# Fitting a helical minibinder to a bacterial nucleotidyl transferase domain

This site mixes exposed aromatic and aliphatic side chains with aspartates and glutamates, so a binder has to cover the greasy patches while leaving the nearby carboxylates either solvated or paired. The target is a bacterial polymerase nucleotidyl transferase domain-containing protein, and the sequence here may be just one domain of it. The binder is an 83-residue minibinder. Every structure and every verdict on binding below comes from computation, with nothing measured at the bench.

Target sequence: MDKREAVNEAIDKVRAYKSLVKKYFPVPVEKVYLFGSYAKGSFRKDSDIDVAIVVNHIEGDFFSIDPLLWNLKHQIDDRIEPILIATDSDMVDFLGEVKKFGMEIV

Starting binder: HLSPIAKEVLKILKEFKELFEKIKKETKNPEEKEIAERVLEAINLALNKHAKAGNDEKYIKGLLSYVKVYVKEYKKWKKENQQ

Here is the predicted structure of the unmutated complex.
């Protein structure tokens, strides 16, 4: 599989993951980004598929909610590495850095 | 060769790792042990990405901010469940 096909596969996997997370995650998902080596084209076969899950605010029992992101990835692709970003507490603009090197998955 | 900011973030991430490894090892509360494991997963994720980030200082600060969310939520959990 060439690198272009591998990136397209990763995008498809992240889109499926986005749909699954939006279905089960109790906090509204605002946006999802693919970033890291797959977005840059510098991945190797064992590279993680870095996914930013963007929400506005995290409320409730964080440690009851957070494991869901990690559990749901196993239904799609175990290479997926989700990172939760809450925009209302993103004081260093980590989302801005993710957006600079990543692509939004619609 | 790491920039001063990259070195400082690395030091802080390693200090968090040591703290939560100690918590995981010493706690007699199974829920606290599971939470410490989740915090350590976030720290190890950040350390791995830091190792690949070069001197991208804004991204590296973001990795620390990501970990600090987990640390903050642990402190909140501990306050609510041990006081």
């Amino acid at each position: 599989m060439d690198k272009r096909e591998a990136v397209n596969e990763a995008i498809d996997k992240v889109r499926a993951y986005k749909s699954l997370v939006k279905k089960y995650f109790p906090v509204p998902v605002e946006k999802v980004y693919l970033f890291g080596s797959y977005a840059k084209g510098s991945f190797r076969k064992d590279s993680d598929i870095d996914v930013a899950i963007v929400v506005n605010h995290i409320e409730g029992d964080f440690f009851s909610i957070d494991p869901l992101l990690w559990n749901l990835k196993h239904q799609i692709d175990d290479r997926i590495e989700p990172i939760l970003i809450a925009t209302d507490s993103d004081m260093v603009d980590f989302l801005g850095e993710v957006k600079k090197f990543g692509m939004e998955i619609v | 060769h790491l920039s001063p900011i990259a070195k400082e973030v690395l030091k802080i991430l390693k200090e968090f790792k040591e703290l939560f490894e100690k918590i995981k090892k010493e706690t007699k509360n199974p829920e606290e042990k599971e939470i410490a494991e989740r915090v350590l997963e976030a720290i190890n994720l950040a350390l791995n990405k830091h190792a690949k980030a070069g001197n991208d200082e804004k991204y590296i600060k973001g990795l620390l901010s990501y970990v600090k969310v987990y640390v903050k939520e642990y402190k909140k959990w501990k306050k609510e469940n041990q006081q």

The binder engages mainly through its second and third helices. Each candidate carries one mutation on the template, meaning the best design up to that point.

## Around the target's F63 and W70

E73V, in binder helix 3, is predicted to impair binding severely. The original glutamate lies against the target's F62 and F63, and with valine the complex can no longer be modelled reliably. Valine may look like a natural partner for aromatic rings, but it has less reach than glutamate and is less comfortable in a helix, either of which could matter.

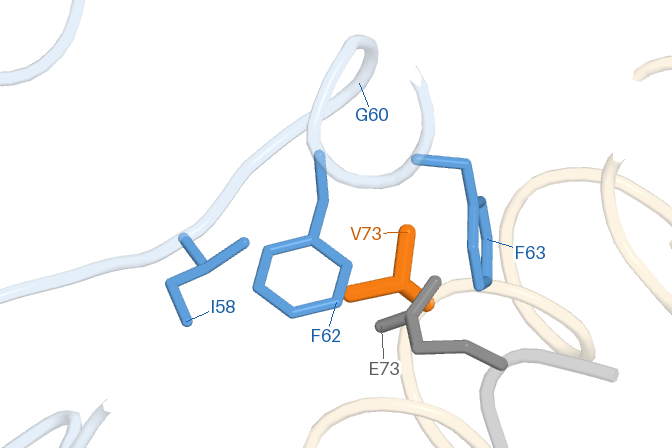
Binder mutation E73V beside target I58, G60, F62 and F63, with the old side chain in gray, the new one in orange and target residues in blue. Each close-up shows one of several predicted models, with close polar atoms joined by dashes; the description keeps to bonds found in a majority of the models.

R38W, in helix 2, is expected to help. The arginine touches target F63 and P67 and hydrogen bonds to the F63 backbone. Tryptophan gives up that bond and settles against target P67 and W70, while binder E41 also comes into contact with W70. A broad indole probably suits this proline and tryptophan surface better than a flexible, charged chain. R38W joins the template.

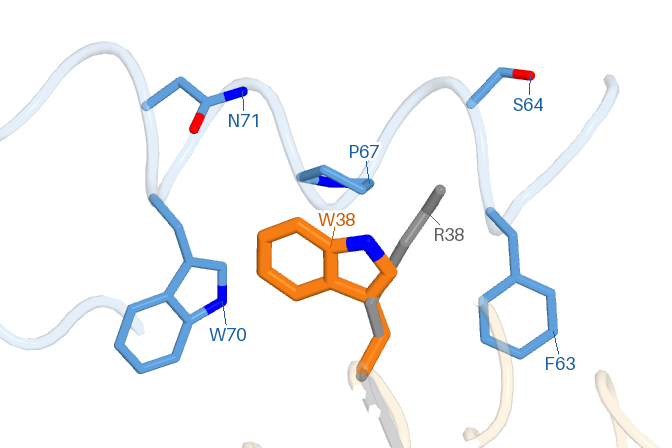
R38W with target F63, S64, P67, W70 and N71.

One helical turn along, E41R gives a better predicted binder and is carried forward too. Glutamate and arginine both rest on target W70, so the contacts alone do not explain the gain. Arginine may offer a cation–π interaction with the indole, and its charge may be more welcome on this acidic face.

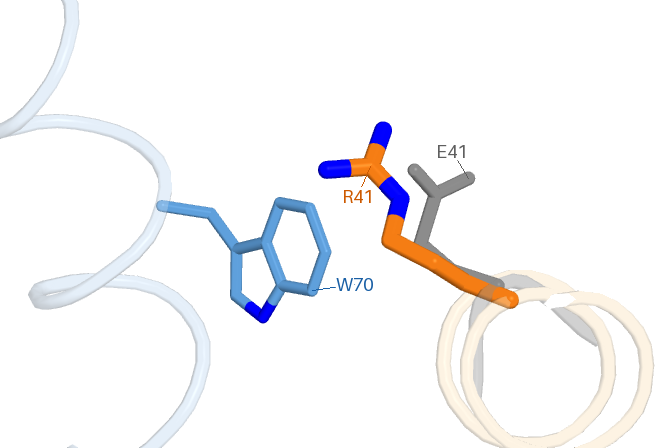
E41R next to target W70.

## The central surface, from target W70 to F94

L45F, in helix 2, is expected to hurt. Leucine spans target W70, E81 and I83, whereas phenylalanine keeps E81 and I83 but leaves W70. Nearby, binder K49 loses its salt bridge to target E81 and its contact with I83. The larger, flatter ring seems to fit less neatly and to disturb its neighbor.

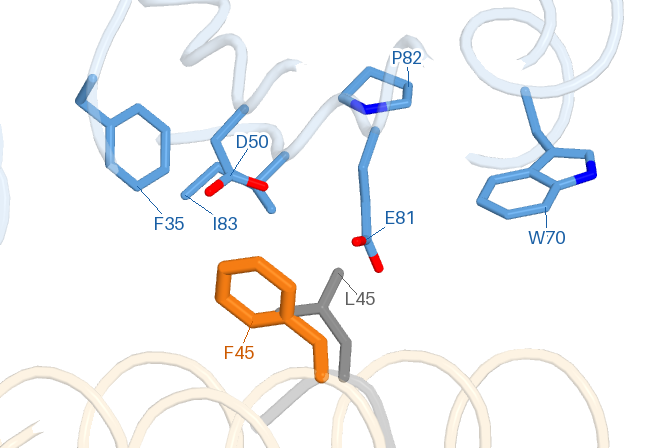
L45F among target F35, D50, W70, E81, P82 and I83.

The G62Q candidate, mutated in helix 3, is a much poorer predicted binder. The glycine only grazes target V92 and F94, and glutamine leaves no trustworthy bound arrangement to inspect. One reading is that the helix passes too close to the target here to accept a long side chain.

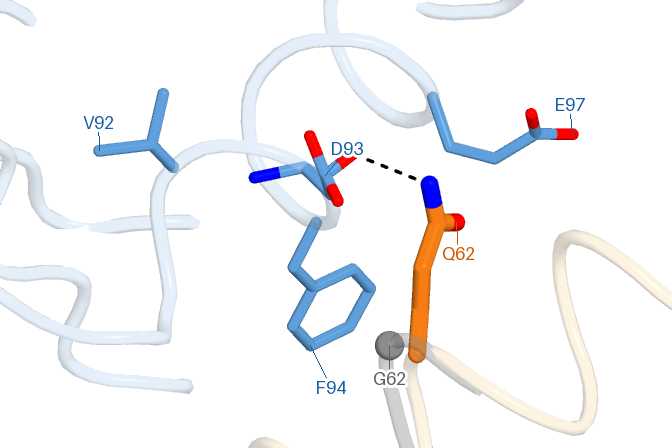
G62Q facing target V92, D93, F94 and E97.

Back on helix 2, R41F is predicted to impair binding sharply. Phenylalanine still meets target W70, as arginine does, but elsewhere binder Y66 loses touch with target F94. Placing one aromatic ring beside another apparently does not replace what arginine supplies, perhaps its positive charge.

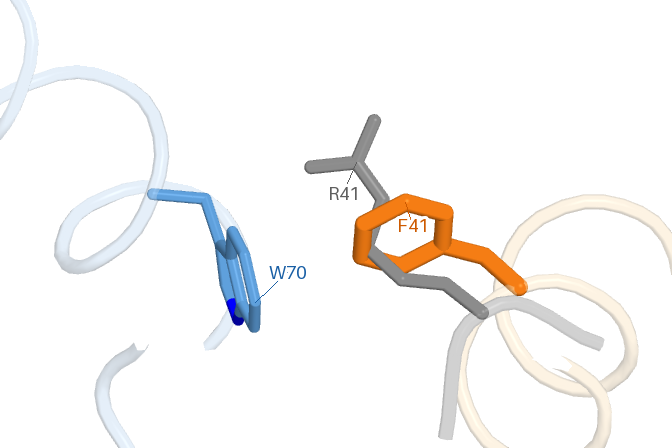
R41F alongside target W70.

## The edge around target D61 to S64

E73V, now made on the R38W+E41R template, is again expected to hurt badly. As before, the glutamate leans on target F62 and F63, and the valine version cannot be placed with any certainty. The mutations on helix 2 do not appear to make this part of helix 3 more forgiving.

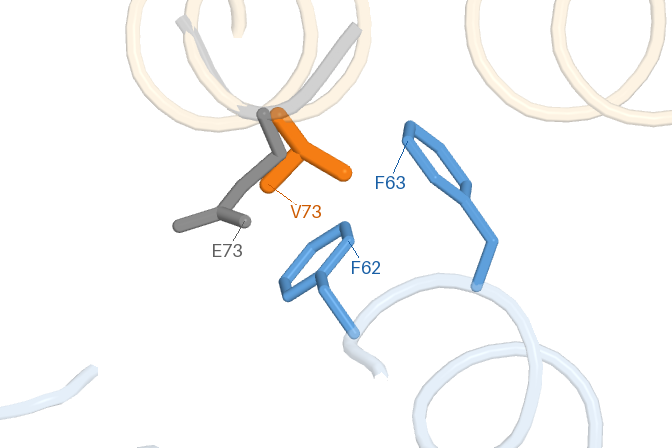
E73V laid onto the earlier design's pose, with target F62 and F63.

E31R, near the start of helix 2, is predicted to improve binding. The glutamate has no consistent partner on the target. Arginine forms a salt bridge with target D61 and hydrogen bonds to S64 and the backbone of F63. Its length and hydrogen-bond donors probably let an idle position engage this polar rim. The template becomes E31R+R38W+E41R.

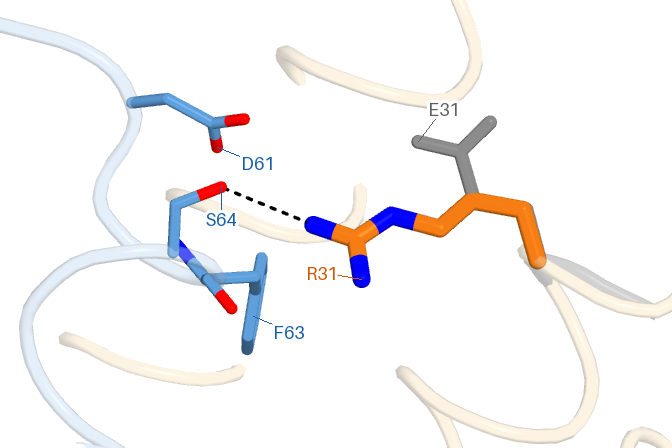
E31R with target D61, F63 and S64.

## Helix 3 opposite target F94

G62H makes a far poorer predicted binder. Where glycine just brushes target V92 and F94, histidine contacts D93, F94 and E97. Binder Y66 and V69 pick up target M91, but binder L63 loses F94 and binder S65 loses V92. The helix seems to shift to accommodate the ring, trading away a better fit.

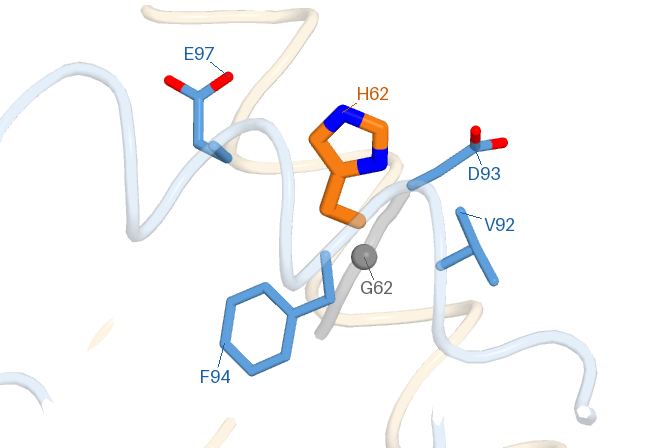
G62H opposite target V92, D93, F94 and E97.

A turn further along, Y66N is expected to hurt considerably. Tyrosine covers target I83 and F94. Asparagine retains F94 and hydrogen bonds to the backbone of target L84, but gives up I83. More distant contacts also go: binder R31 with target S64, binder W38 with target F63, and binder Y59 with target E97. The new hydrogen bond is probably poor compensation for a large ring that helps seat the binder.

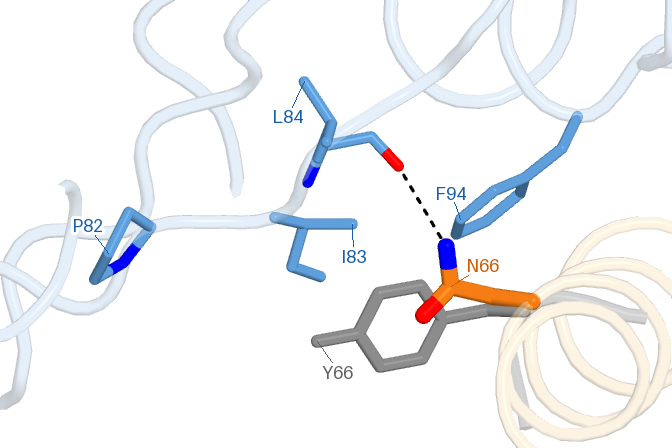
Y66N near target P82, I83, L84 and F94.

With G62L, the prediction is strongly impaired binding. Leucine reaches target F94 and E97, in place of glycine's faint contact with V92 and F94, and binder V69 gains target M91. However, binder Y59 and Y66 come off F94, and binder S65 comes off V92. Leucine appears to claim F94 at the expense of the tyrosines already there.

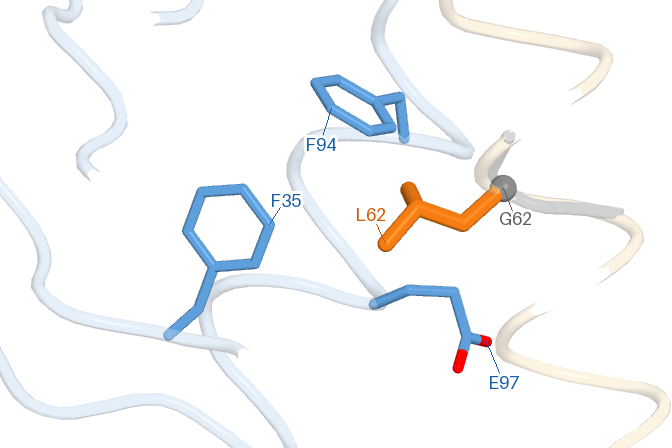
G62L with target F35, F94 and E97, the old binder laid onto the new pose.

G62F is also expected to hurt a great deal. The phenyl ring lies against target I83 and F94, a surface that glycine at most skims. Binder L63 loses target F94 and binder Y59 loses target E97. Binder D56 moves away from the like-charged E97, but any relief is evidently insufficient. Polar, aliphatic and aromatic replacements all fare badly at binder position 62, which points to limited space.

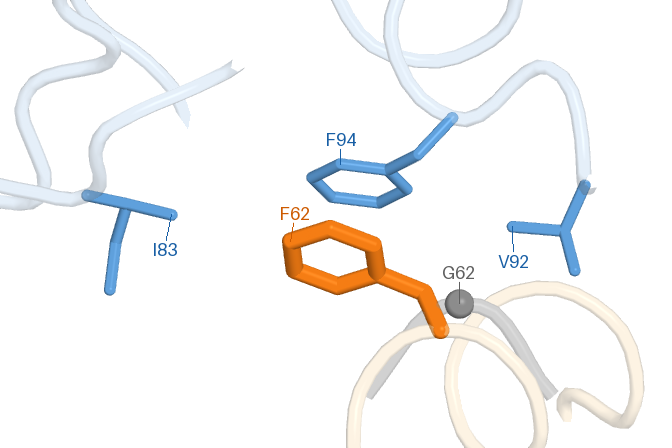
G62F beside target I83, V92 and F94.

## Helix 2 opposite target D50 and E81

R41H yields a much poorer predicted binder. Histidine preserves the contact with target W70 and adds a hydrogen bond to E81. Meanwhile, binder K49 loses its salt bridge to that same glutamate, and binder L45 loses W70. Histidine is mostly uncharged at neutral pH, so a preference for a long cation would explain why arginine outranks it, phenylalanine and glutamate alike.

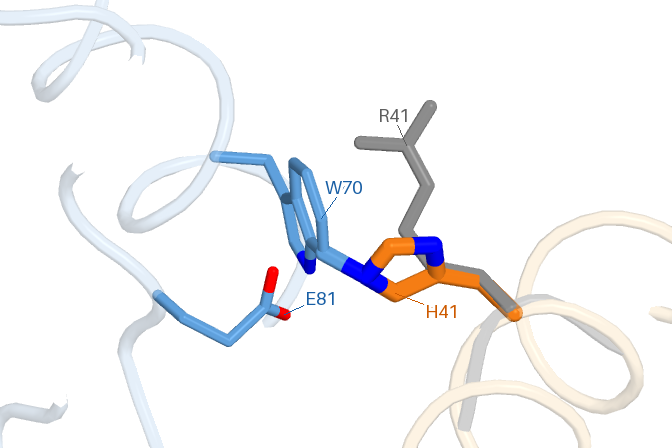
R41H with target W70 and E81.

K49F is predicted to impair binding heavily. Lysine pairs with target D50 and E81 while its chain rests on I83. Phenylalanine touches target F35 and D50 but cannot form salt bridges, likely leaving the acids partly covered without a countercharge. A new salt bridge from binder D56 to target K100 does not make up the difference.

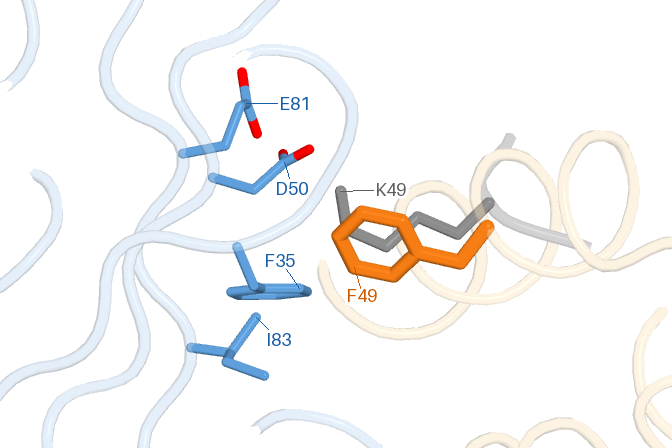
K49F among target F35, D50, E81 and I83.

The charge-conserving K49R is a far poorer predicted binder as well. Arginine keeps the salt bridges to target D50 and E81 but lacks lysine's contact with I83, and binder R31 loses its hydrogen bond to target S64. These modest changes do not fully explain so large a drop. The slimmer lysine may simply fit better.

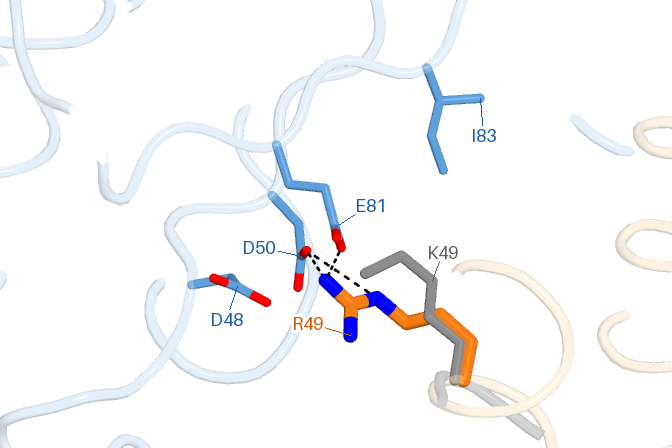
K49R near target D48, D50, E81 and I83.

L45E is expected to hurt severely. Glutamate touches the same target residues as leucine, namely W70, E81 and I83, and binder K49 gains some packing against target D50. But the new carboxylate sits close to that of target E81. Repulsion and the cost of partly burying a charge are the likely problems.

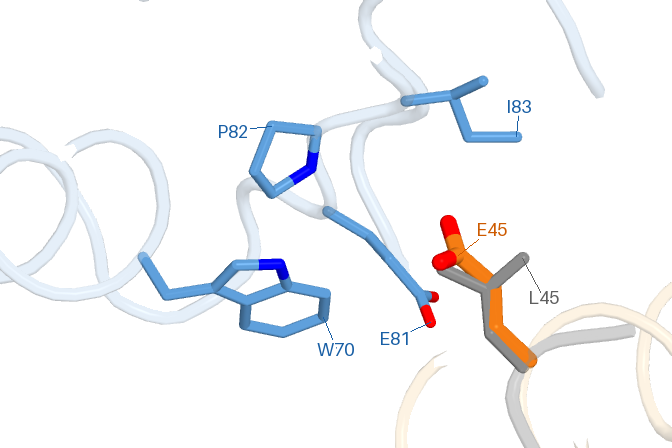
L45E facing target W70, E81, P82 and I83.

## Helix 3 opposite target F63

Y74Q is predicted to impair binding greatly. The tyrosine sits against target F63, and the glutamine candidate gives no dependable model of the complex. Glutamine is generally at ease in a helix, so the missing aromatic surface is the more plausible cause.

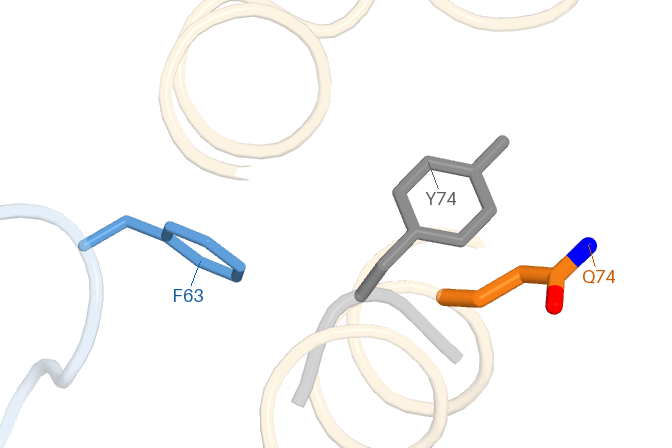
Y74Q laid onto the earlier design's pose, next to target F63.

Y74E likewise makes a much poorer predicted binder. The ring that meets target F63 is again removed, and the binder's placement becomes too uncertain to read contacts from. Negative charge may be unwelcome here, but since neutral glutamine also fares badly, loss of the ring is the simpler explanation.

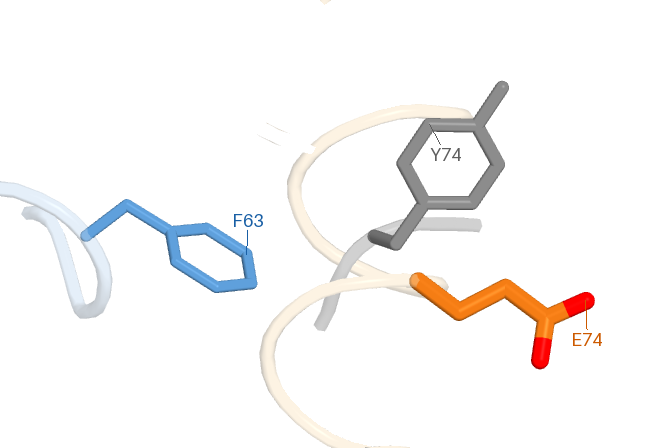
Y74E and target F63, with the variant laid onto the earlier design's pose.

## The interface as a whole

The best design in the series is E31R+R38W+E41R. It is a far better predicted binder than the starting sequence, and its interface is modelled with confidence.

Final binder: HLSPIAKEVLKILKEFKELFEKIKKETKNPREKEIAEWVLRAINLALNKHAKAGNDEKYIKGLLSYVKVYVKEYKKWKKENQQ

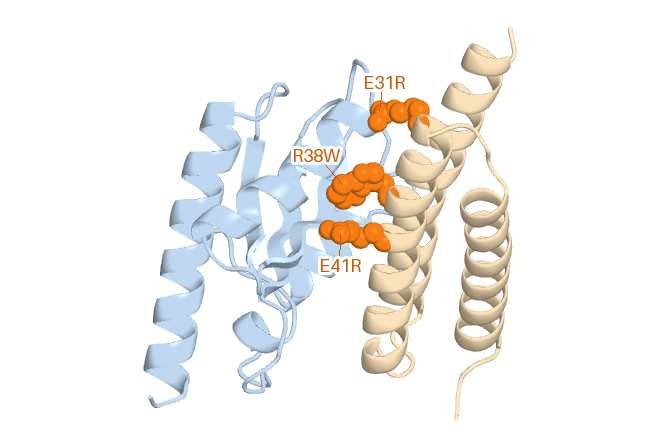
The final complex, with the target in pale blue, the binder in pale orange and the side chains of E31R+R38W+E41R as orange spheres.

On binder helix 2, the predictions favor hydrophobic side chains interleaved with well-placed cations. That means arginine at 31 for the target's D61 and S64 rim, tryptophan at 38 over target P67 and W70 (and F63 in the final model), and arginine at 41 beside W70. Leucine is preferred at 45, between target W70 and I83, and lysine at 49, for target D50 and E81. Binder I35 and V39 help cover target F63, though neither is varied here.

On helix 3, they favor glycine at 62, tyrosine at 66 across target I83 and F94, and glutamate at 73 with tyrosine at 74 against the target's F62 and F63 patch. Binder Y59 and L63 also touch target F94, and binder V69 and Y70 touch target F62, but their preferences are untested.

The predictions argue against bulk at binder position 62, an acid or a phenyl ring at 45, valine at 73, and trading the rings at 66 or 74 for smaller polar groups. They also disfavor losing the positive charge at 41 or 49, and even swapping lysine for arginine at 49. Above all, they favor mutations that add to the interface while leaving the neighbors' packing and salt bridges in place.